User: Which surface of the target does this minibinder cover?

Reply: The target is an SMI1/KNR4 family protein from Porphyromonas. The binder covers a helical stretch bearing acidic and hydrophobic side chains, along with neighbouring strands and serine-rich loops. All structures and outcomes here are computed, not measured.

User: These are the starting sequences.

Target: MELDRIKELAIYLSGGNSYVEIYPQYGKLTILRNIGKIPGECDAQYVDFLCFSNGLKAYDYVFYGFKSKELRPYMHENIGDLWVMDCMLAGTFWGFGASSSGYNFGYVKKKDTQGNHYIGFYDMSYPEEVTLIASSFNIFMWKFLSGVKVAIKEGADIPILDAAWFHGIGESYYHDEELFSSEEAGRDFRYEL

Binder: RIFAILRKKLERLGFSDEEVDEILKETIKKVENNEDYGFGFGSKSLIRRFAAKVARKYLKKRR

Predicted starting complex, target first:
Amino acid sequence: MELDRIKELAIYLSGGNSYVEIYPQYGKLTILRNIGKIPGECDAQYVDFLCFSNGLKAYDYVFYGFKSKELRPYMHENIGDLWVMDCMLAGTFWGFGASSSGYNFGYVKKKDTQGNHYIGFYDMSYPEEVTLIASSFNIFMWKFLSGVKVAIKEGADIPILDAAWFHGIGESYYHDEELFSSEEAGRDFRYEL
Amino acid sequence: RIFAILRKKLERLGFSDEEVDEILKETIKKVENNEDYGFGFGSKSLIRRFAAKVARKYLKKRR
Repeated sequence: MELDRIKELAIYLSGGNSYVEIYPQYGKLTILRNIGKIPGECDAQYVDFLCFSNGLKAYDYVFYGFKSKELRPYMHENIGDLWVMDCMLAGTFWGFGASSSGYNFGYVKKKDTQGNHYIGFYDMSYPEEVTLIASSFNIFMWKFLSGVKVAIKEGADIPILDAAWFHGIGESYYHDEELFSSEEAGRDFRYEL
Repeated sequence: RIFAILRKKLERLGFSDEEVDEILKETIKKVENNEDYGFGFGSKSLIRRFAAKVARKYLKKRR
């Protein structure tokens, strides 16, 4: 999945009466410096996304960027708060996004065959359960924004973009062959941290 | 609900029932007075964020 397709979809959805908000770009060297202050791993796809949009808001979903003149929260503040309350995630679930429903999206240590980190899903209502939802950040973001597009088209008040979206109808928007061929696919995508 | 979940998490951090009650009460006040995080009143993620901040304050008092 190419970043340019994700950018085009995000820009399209941010127009007019959209519930999608794109933030100002952020310098790559500053992003890399700030990432280095946070234990755990993310990869180049998240960095390249922040060079386009330093965070993103869609409906009640917030994807964090790094400190700027914009309002908080920013990435290192959010991940610190997550790891205090959900200490089993510390250093192993790199949470870059959340929803008002308590959904959390983040990098896990598992990598795909191209060296990209898998994306996990954590619902704070079901502690100690992490499931894989995408084999890379770009696949995740494409499927997420596709879900937002469906919600806007259908006039939904609040889209439900949980693990079932990425495994079910979201698959119709992109076939994540690595995810569905993974060992975890045979275990309802459950991932052990 | 969300507060039952947070109570269990706070108990795992070693807080007493009284401390948990105080932490959750202060958390509610902070959430009601703050809209800076992109989440509305009653958001689970916002409540967790402020619970973490209040819990850190109480952990510092023990030292």

Call the best design so far the template. In the first trial, would the binder mutation F41A be preferred over the starting design?

Reply: Yes, it is predicted to bind better, and it becomes the template. Neither phenylalanine nor alanine at this helix 3 position makes steady contact with the target. Binder K9 gains a hydrogen bond to the backbone of target M124, so removing the ring may help indirectly.

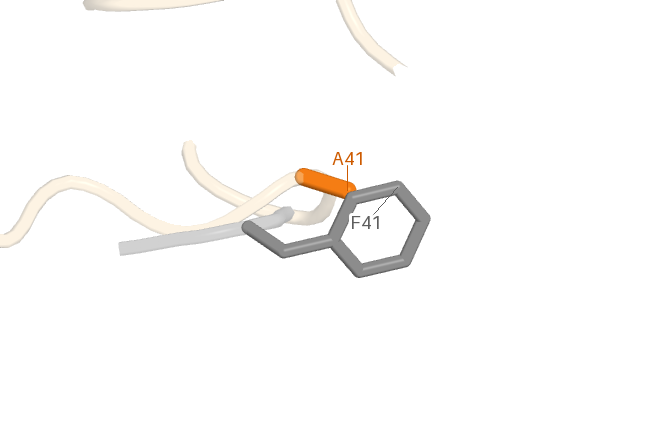
F41A, with no target residue near enough to draw; close-ups show old side chains in gray, new ones in orange and target residues in blue. Each close-up shows one of several predicted models, with close polar atoms joined by dashes; a bond that most other predictions lack is treated as absent in the text.

User: Does S45T bind more tightly than the template?

Reply: Yes, predicted binding is tighter, so T45 stays. Both residues, early in helix 4, hydrogen-bond to the backbone of target S99. Threonine's extra methyl may steady that arrangement, though no new contact accounts for the gain.

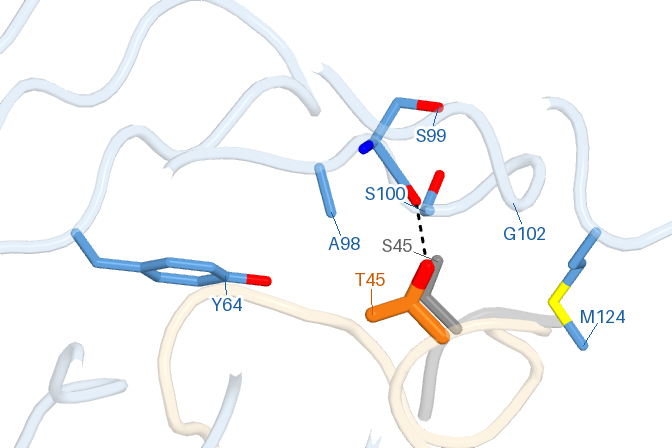
S45T beside target S99, S100 and G102.

User: Tell me plainly whether F39M, K44Q and R56N together help or harm.

Reply: They harm predicted binding greatly, leaving no reliable placement for the binder. In the template, F39 lies against target V62 and A98 through S100, K44 grips the S100 loop, and R56 forms a salt bridge with target D81. An aromatic ring and two positive charges go at once, so the blame cannot be assigned.

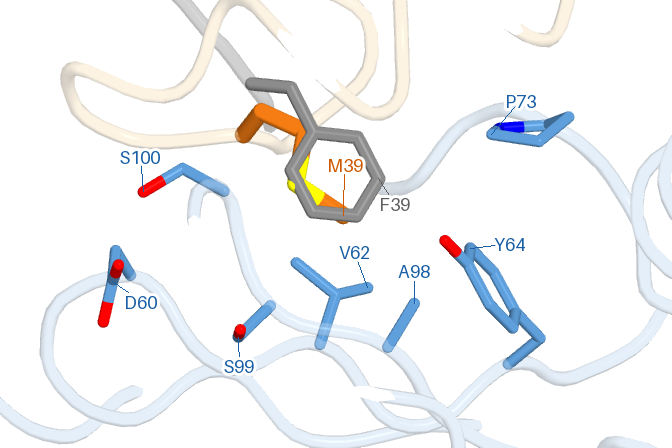
F39M near target V62, A98, S99 and S100.

User: Characterise the effect of L10M, G38Y and R56Y.

Reply: Unfavourable: modelled binding suffers. Binder M10 meets target M85 as leucine does, and Y38 adds packing against target K57 and V62. But Y56 only grazes target V84, giving up arginine's salt bridge to D81 and hydrogen bond to the G80 backbone. That loss is a plausible cause, though it is not isolated.

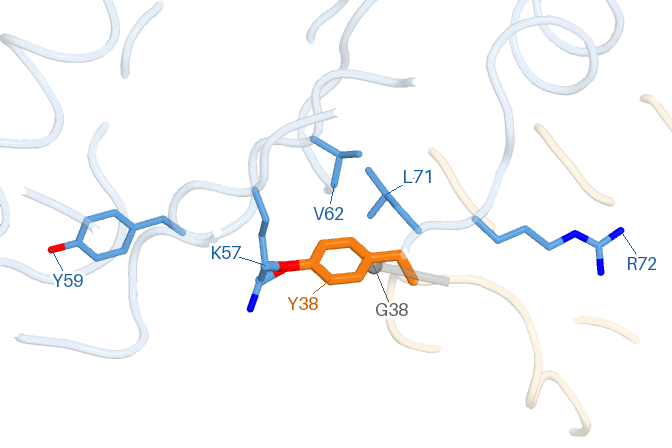
G38Y near target K57, Y59 and V62.

User: Would R48N be preferred over the template?

Reply: No; neither is predicted to bind better, so R48 stays. In helix 4, arginine touches target L82, M85 and M124, pairs with D86 and hydrogen-bonds to N104. Asparagine keeps only the methionine contacts. Binder T45 gains a hydrogen bond to the backbone of target G102, which may compensate.

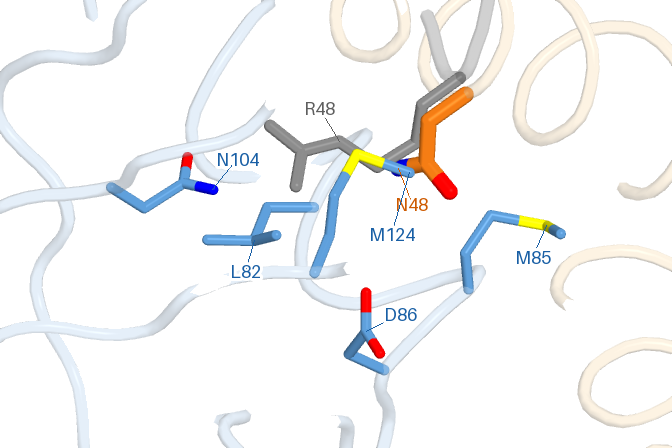
R48N among target L82, M85, D86, N104 and M124.

User: Does K53E bind more tightly?

Reply: No, predicted binding is weaker. This helix 4 lysine only brushes target D81, and glutamate makes no steady contact. A negative charge near that aspartate is probably unwelcome, and binder R56 also loses its packing against it.

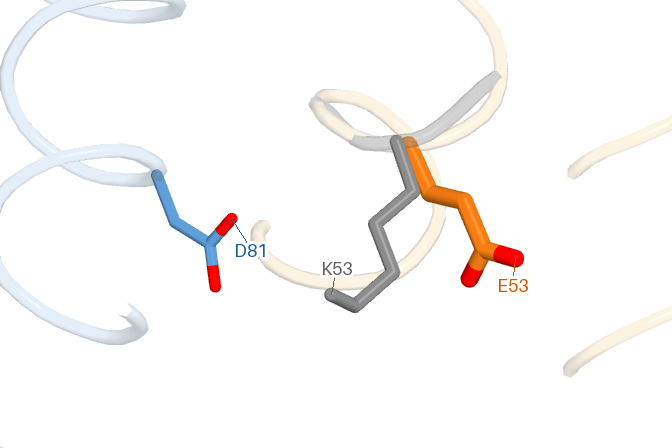
K53E near target D81.

User: Do K29E, A41P and R48K help or harm?

Reply: They harm predicted binding. Binder positions 29 and 41 have no steady target contact before or after. K48 keeps the salt bridge to target D86 but loses L82 and N104. Since asparagine is tolerated with those same losses, the cause may lie elsewhere, perhaps in proline disturbing helix 3.

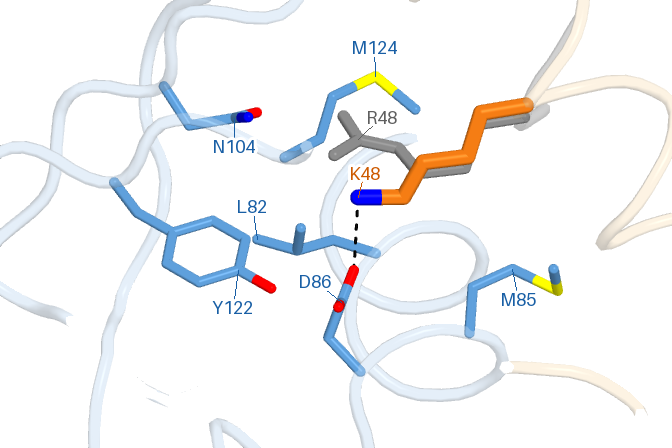
R48K among target L82, M85, D86, N104 and M124.

User: What is the effect of K44L?

Reply: Unfavourable in the prediction. At the start of helix 4, leucine keeps the backbone hydrogen bond to target S100 and the contact with S101. It loses target M124, as does binder I2. Lysine's longer, flexible chain seems better suited to spanning the two polar loops.

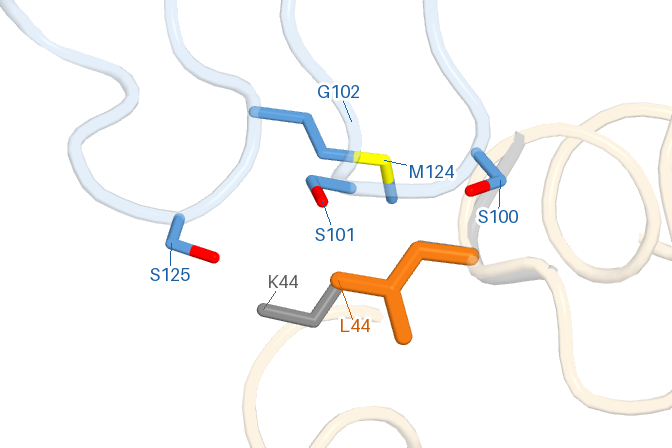
K44L beside target S100, S101, M124 and S125.

User: Would G42K be preferred over the template?

Reply: No, the template is expected to bind better. Neither residue at this helix 3 position steadily touches the target. Binder Y37 loses contact with target L71, but that also happens in the neutral R48N trial, so the contacts explain little.

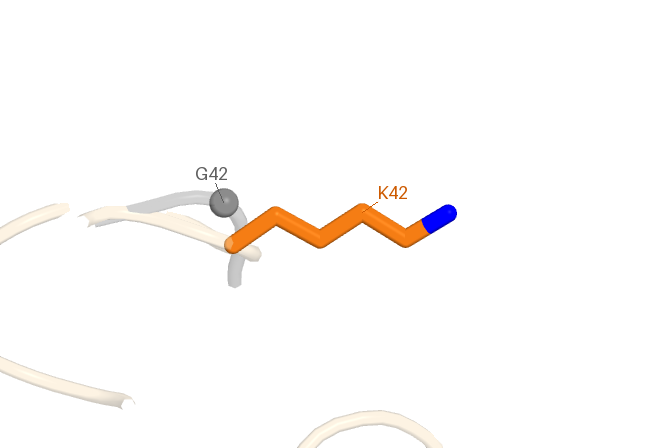
G42K, with no target residue near enough to draw.

User: Does G42K combined with S43N and K53Q bind more tightly?

Reply: Yes, modelled binding is tighter, and all three enter the template. K42 now skims target S100. In the binder's loop, N43 rests against S100, though without serine's hydrogen bond to its backbone. Q53 gives up a faint contact with target D81 without bringing a negative charge. Binder K44 gains target G102, while F39 loses target V62 and A98. Because G42K alone is unfavourable, the gain presumably needs one or both of its companions.

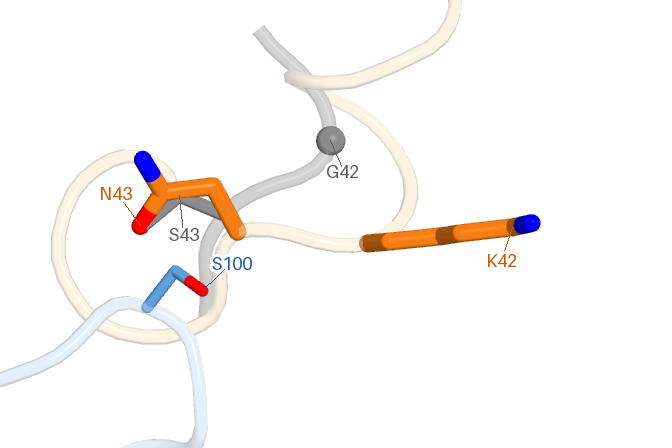
S43N and G42K beside target S100.

User: Does N43K help or harm?

Reply: It harms predicted binding severely, and the binder can no longer be placed with confidence. Serine and asparagine both fit against target S100. A long, charged lysine, next to binder K42 and K44, may crowd this junction or strain the loop.

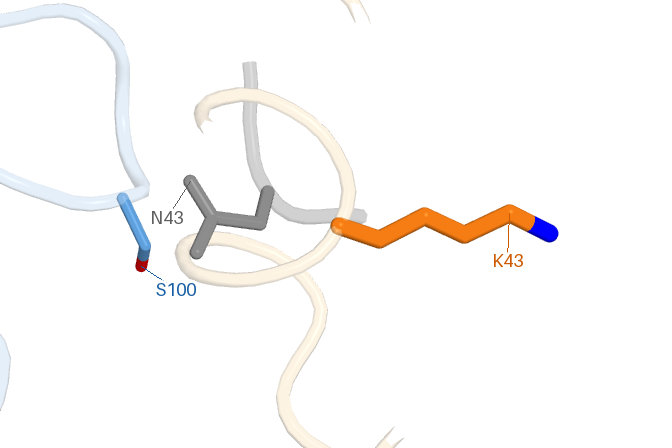
N43K beside target S100, with the variant laid onto the earlier design's pose.

User: Characterise the effect of N43H, R48H and R49Q.

Reply: Strongly unfavourable for predicted binding. H43 still touches target S100. H48 keeps its hydrophobic contacts and hydrogen-bonds to target D86 instead of N104. Q49, in helix 4, loses arginine's salt bridge to target D81 and its contact with P73. That missing charge pair is a likely contributor, but the histidines may share the blame.

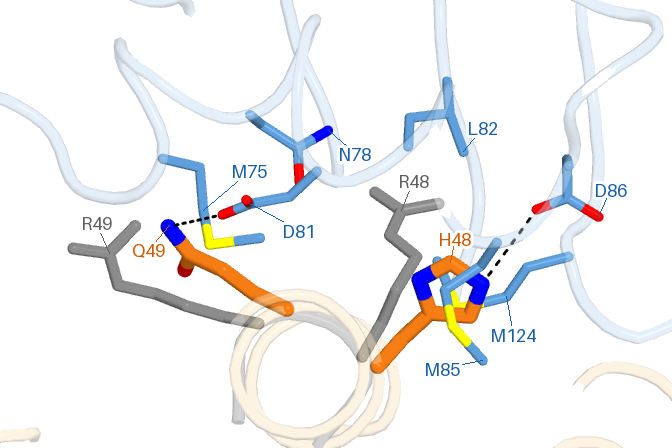
R48H and R49Q near target D81, L82, M85 and D86.

User: Would K9R, R48V and A52M be preferred over the template?

Reply: No, the template is predicted to bind far better, and the variant has no dependable docked arrangement. In helix 1, binder K9 pairs with target D86 and hydrogen-bonds to Y122 and the M124 backbone, a geometry arginine may not match. Binder A52 nestles against target D81, V84 and M85, where methionine may be too large. Valine also lacks R48's reach. Any of these could matter.

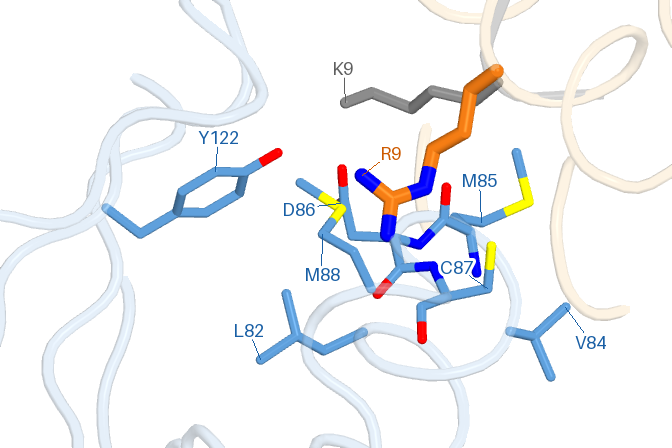
K9R near target M85, D86 and Y122, with the variant laid onto the earlier design's pose.

User: Does A55V bind more tightly?

Reply: Yes, predicted binding is tighter, and V55 joins the template. Alanine in helix 4 hardly reaches target V84, whereas valine sits against both V84 and M85. The added methyl groups probably cover this hydrophobic patch better, even though binder L10 loses its contact with M85.

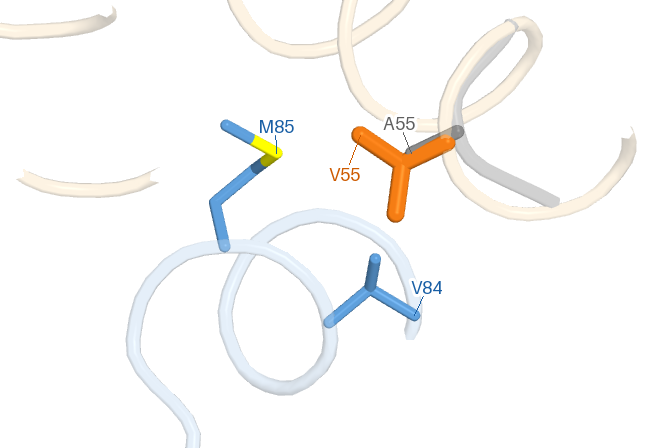
A55V against target V84 and M85.

User: Do R1S, L13I and R48N help or harm?

Reply: They harm modelled binding. S1 loses a glancing contact with target S125. In helix 1, I13 gives up leucine's packing against target C87 and only brushes V84. N48 keeps the two target methionines but loses L82 and N104. R48N is neutral on an earlier template, so suspicion leans toward the others, especially L13I, without proof.

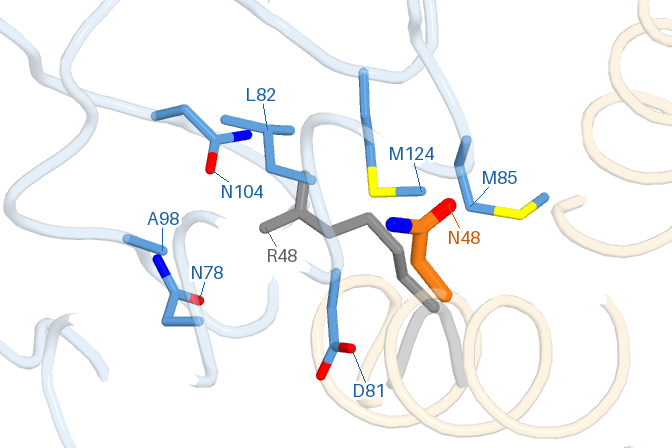
R48N near target L82, M85, N104 and M124.

User: Which design is best overall?

Reply: The one carrying F41A, G42K, S43N, S45T, K53Q and A55V. It is predicted to bind far better than the start, with a confidently modelled interface.

Final binder: RIFAILRKKLERLGFSDEEVDEILKETIKKVENNEDYGFGAKNKTLIRRFAAQVVRKYLKKRR

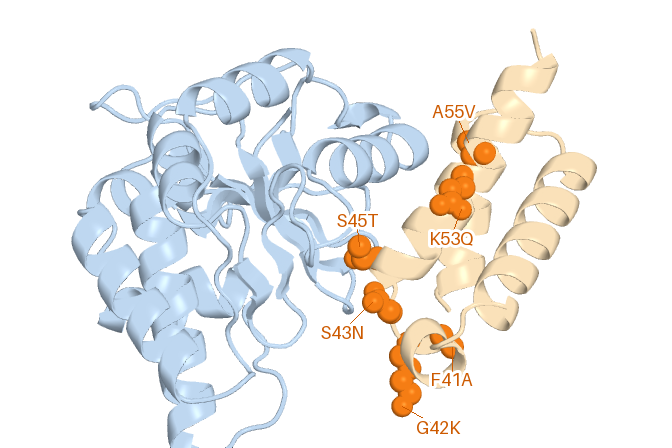
The final complex, with the target pale blue, the binder pale orange and the side chains that differ from the start as orange spheres.

User: What does this target want from a binder?

Reply: The predictions favour helix 4 lying across target V84 and M85, with small alanines at binder positions 51 and 52 and valine at 55. Helix 1 adds L13 against target C87. Positive side chains meet the target's acids: binder R49 and R56 at D81, K9 at D86 and R12 at E128. Support for most of these comes from contacts and combined mutations rather than single changes.

At the target's S99 to G102 segment, the predictions favour a compact polar residue at binder position 43, lysine at 44 and threonine at 45. Away from direct contact, alanine beats phenylalanine at 41, and position 48 can accept asparagine in at least one setting. They disfavour lysine at 43, leucine at 44, glutamate at 53, lysine at 42 without its companion mutations, and combinations that remove the arginines facing target D81.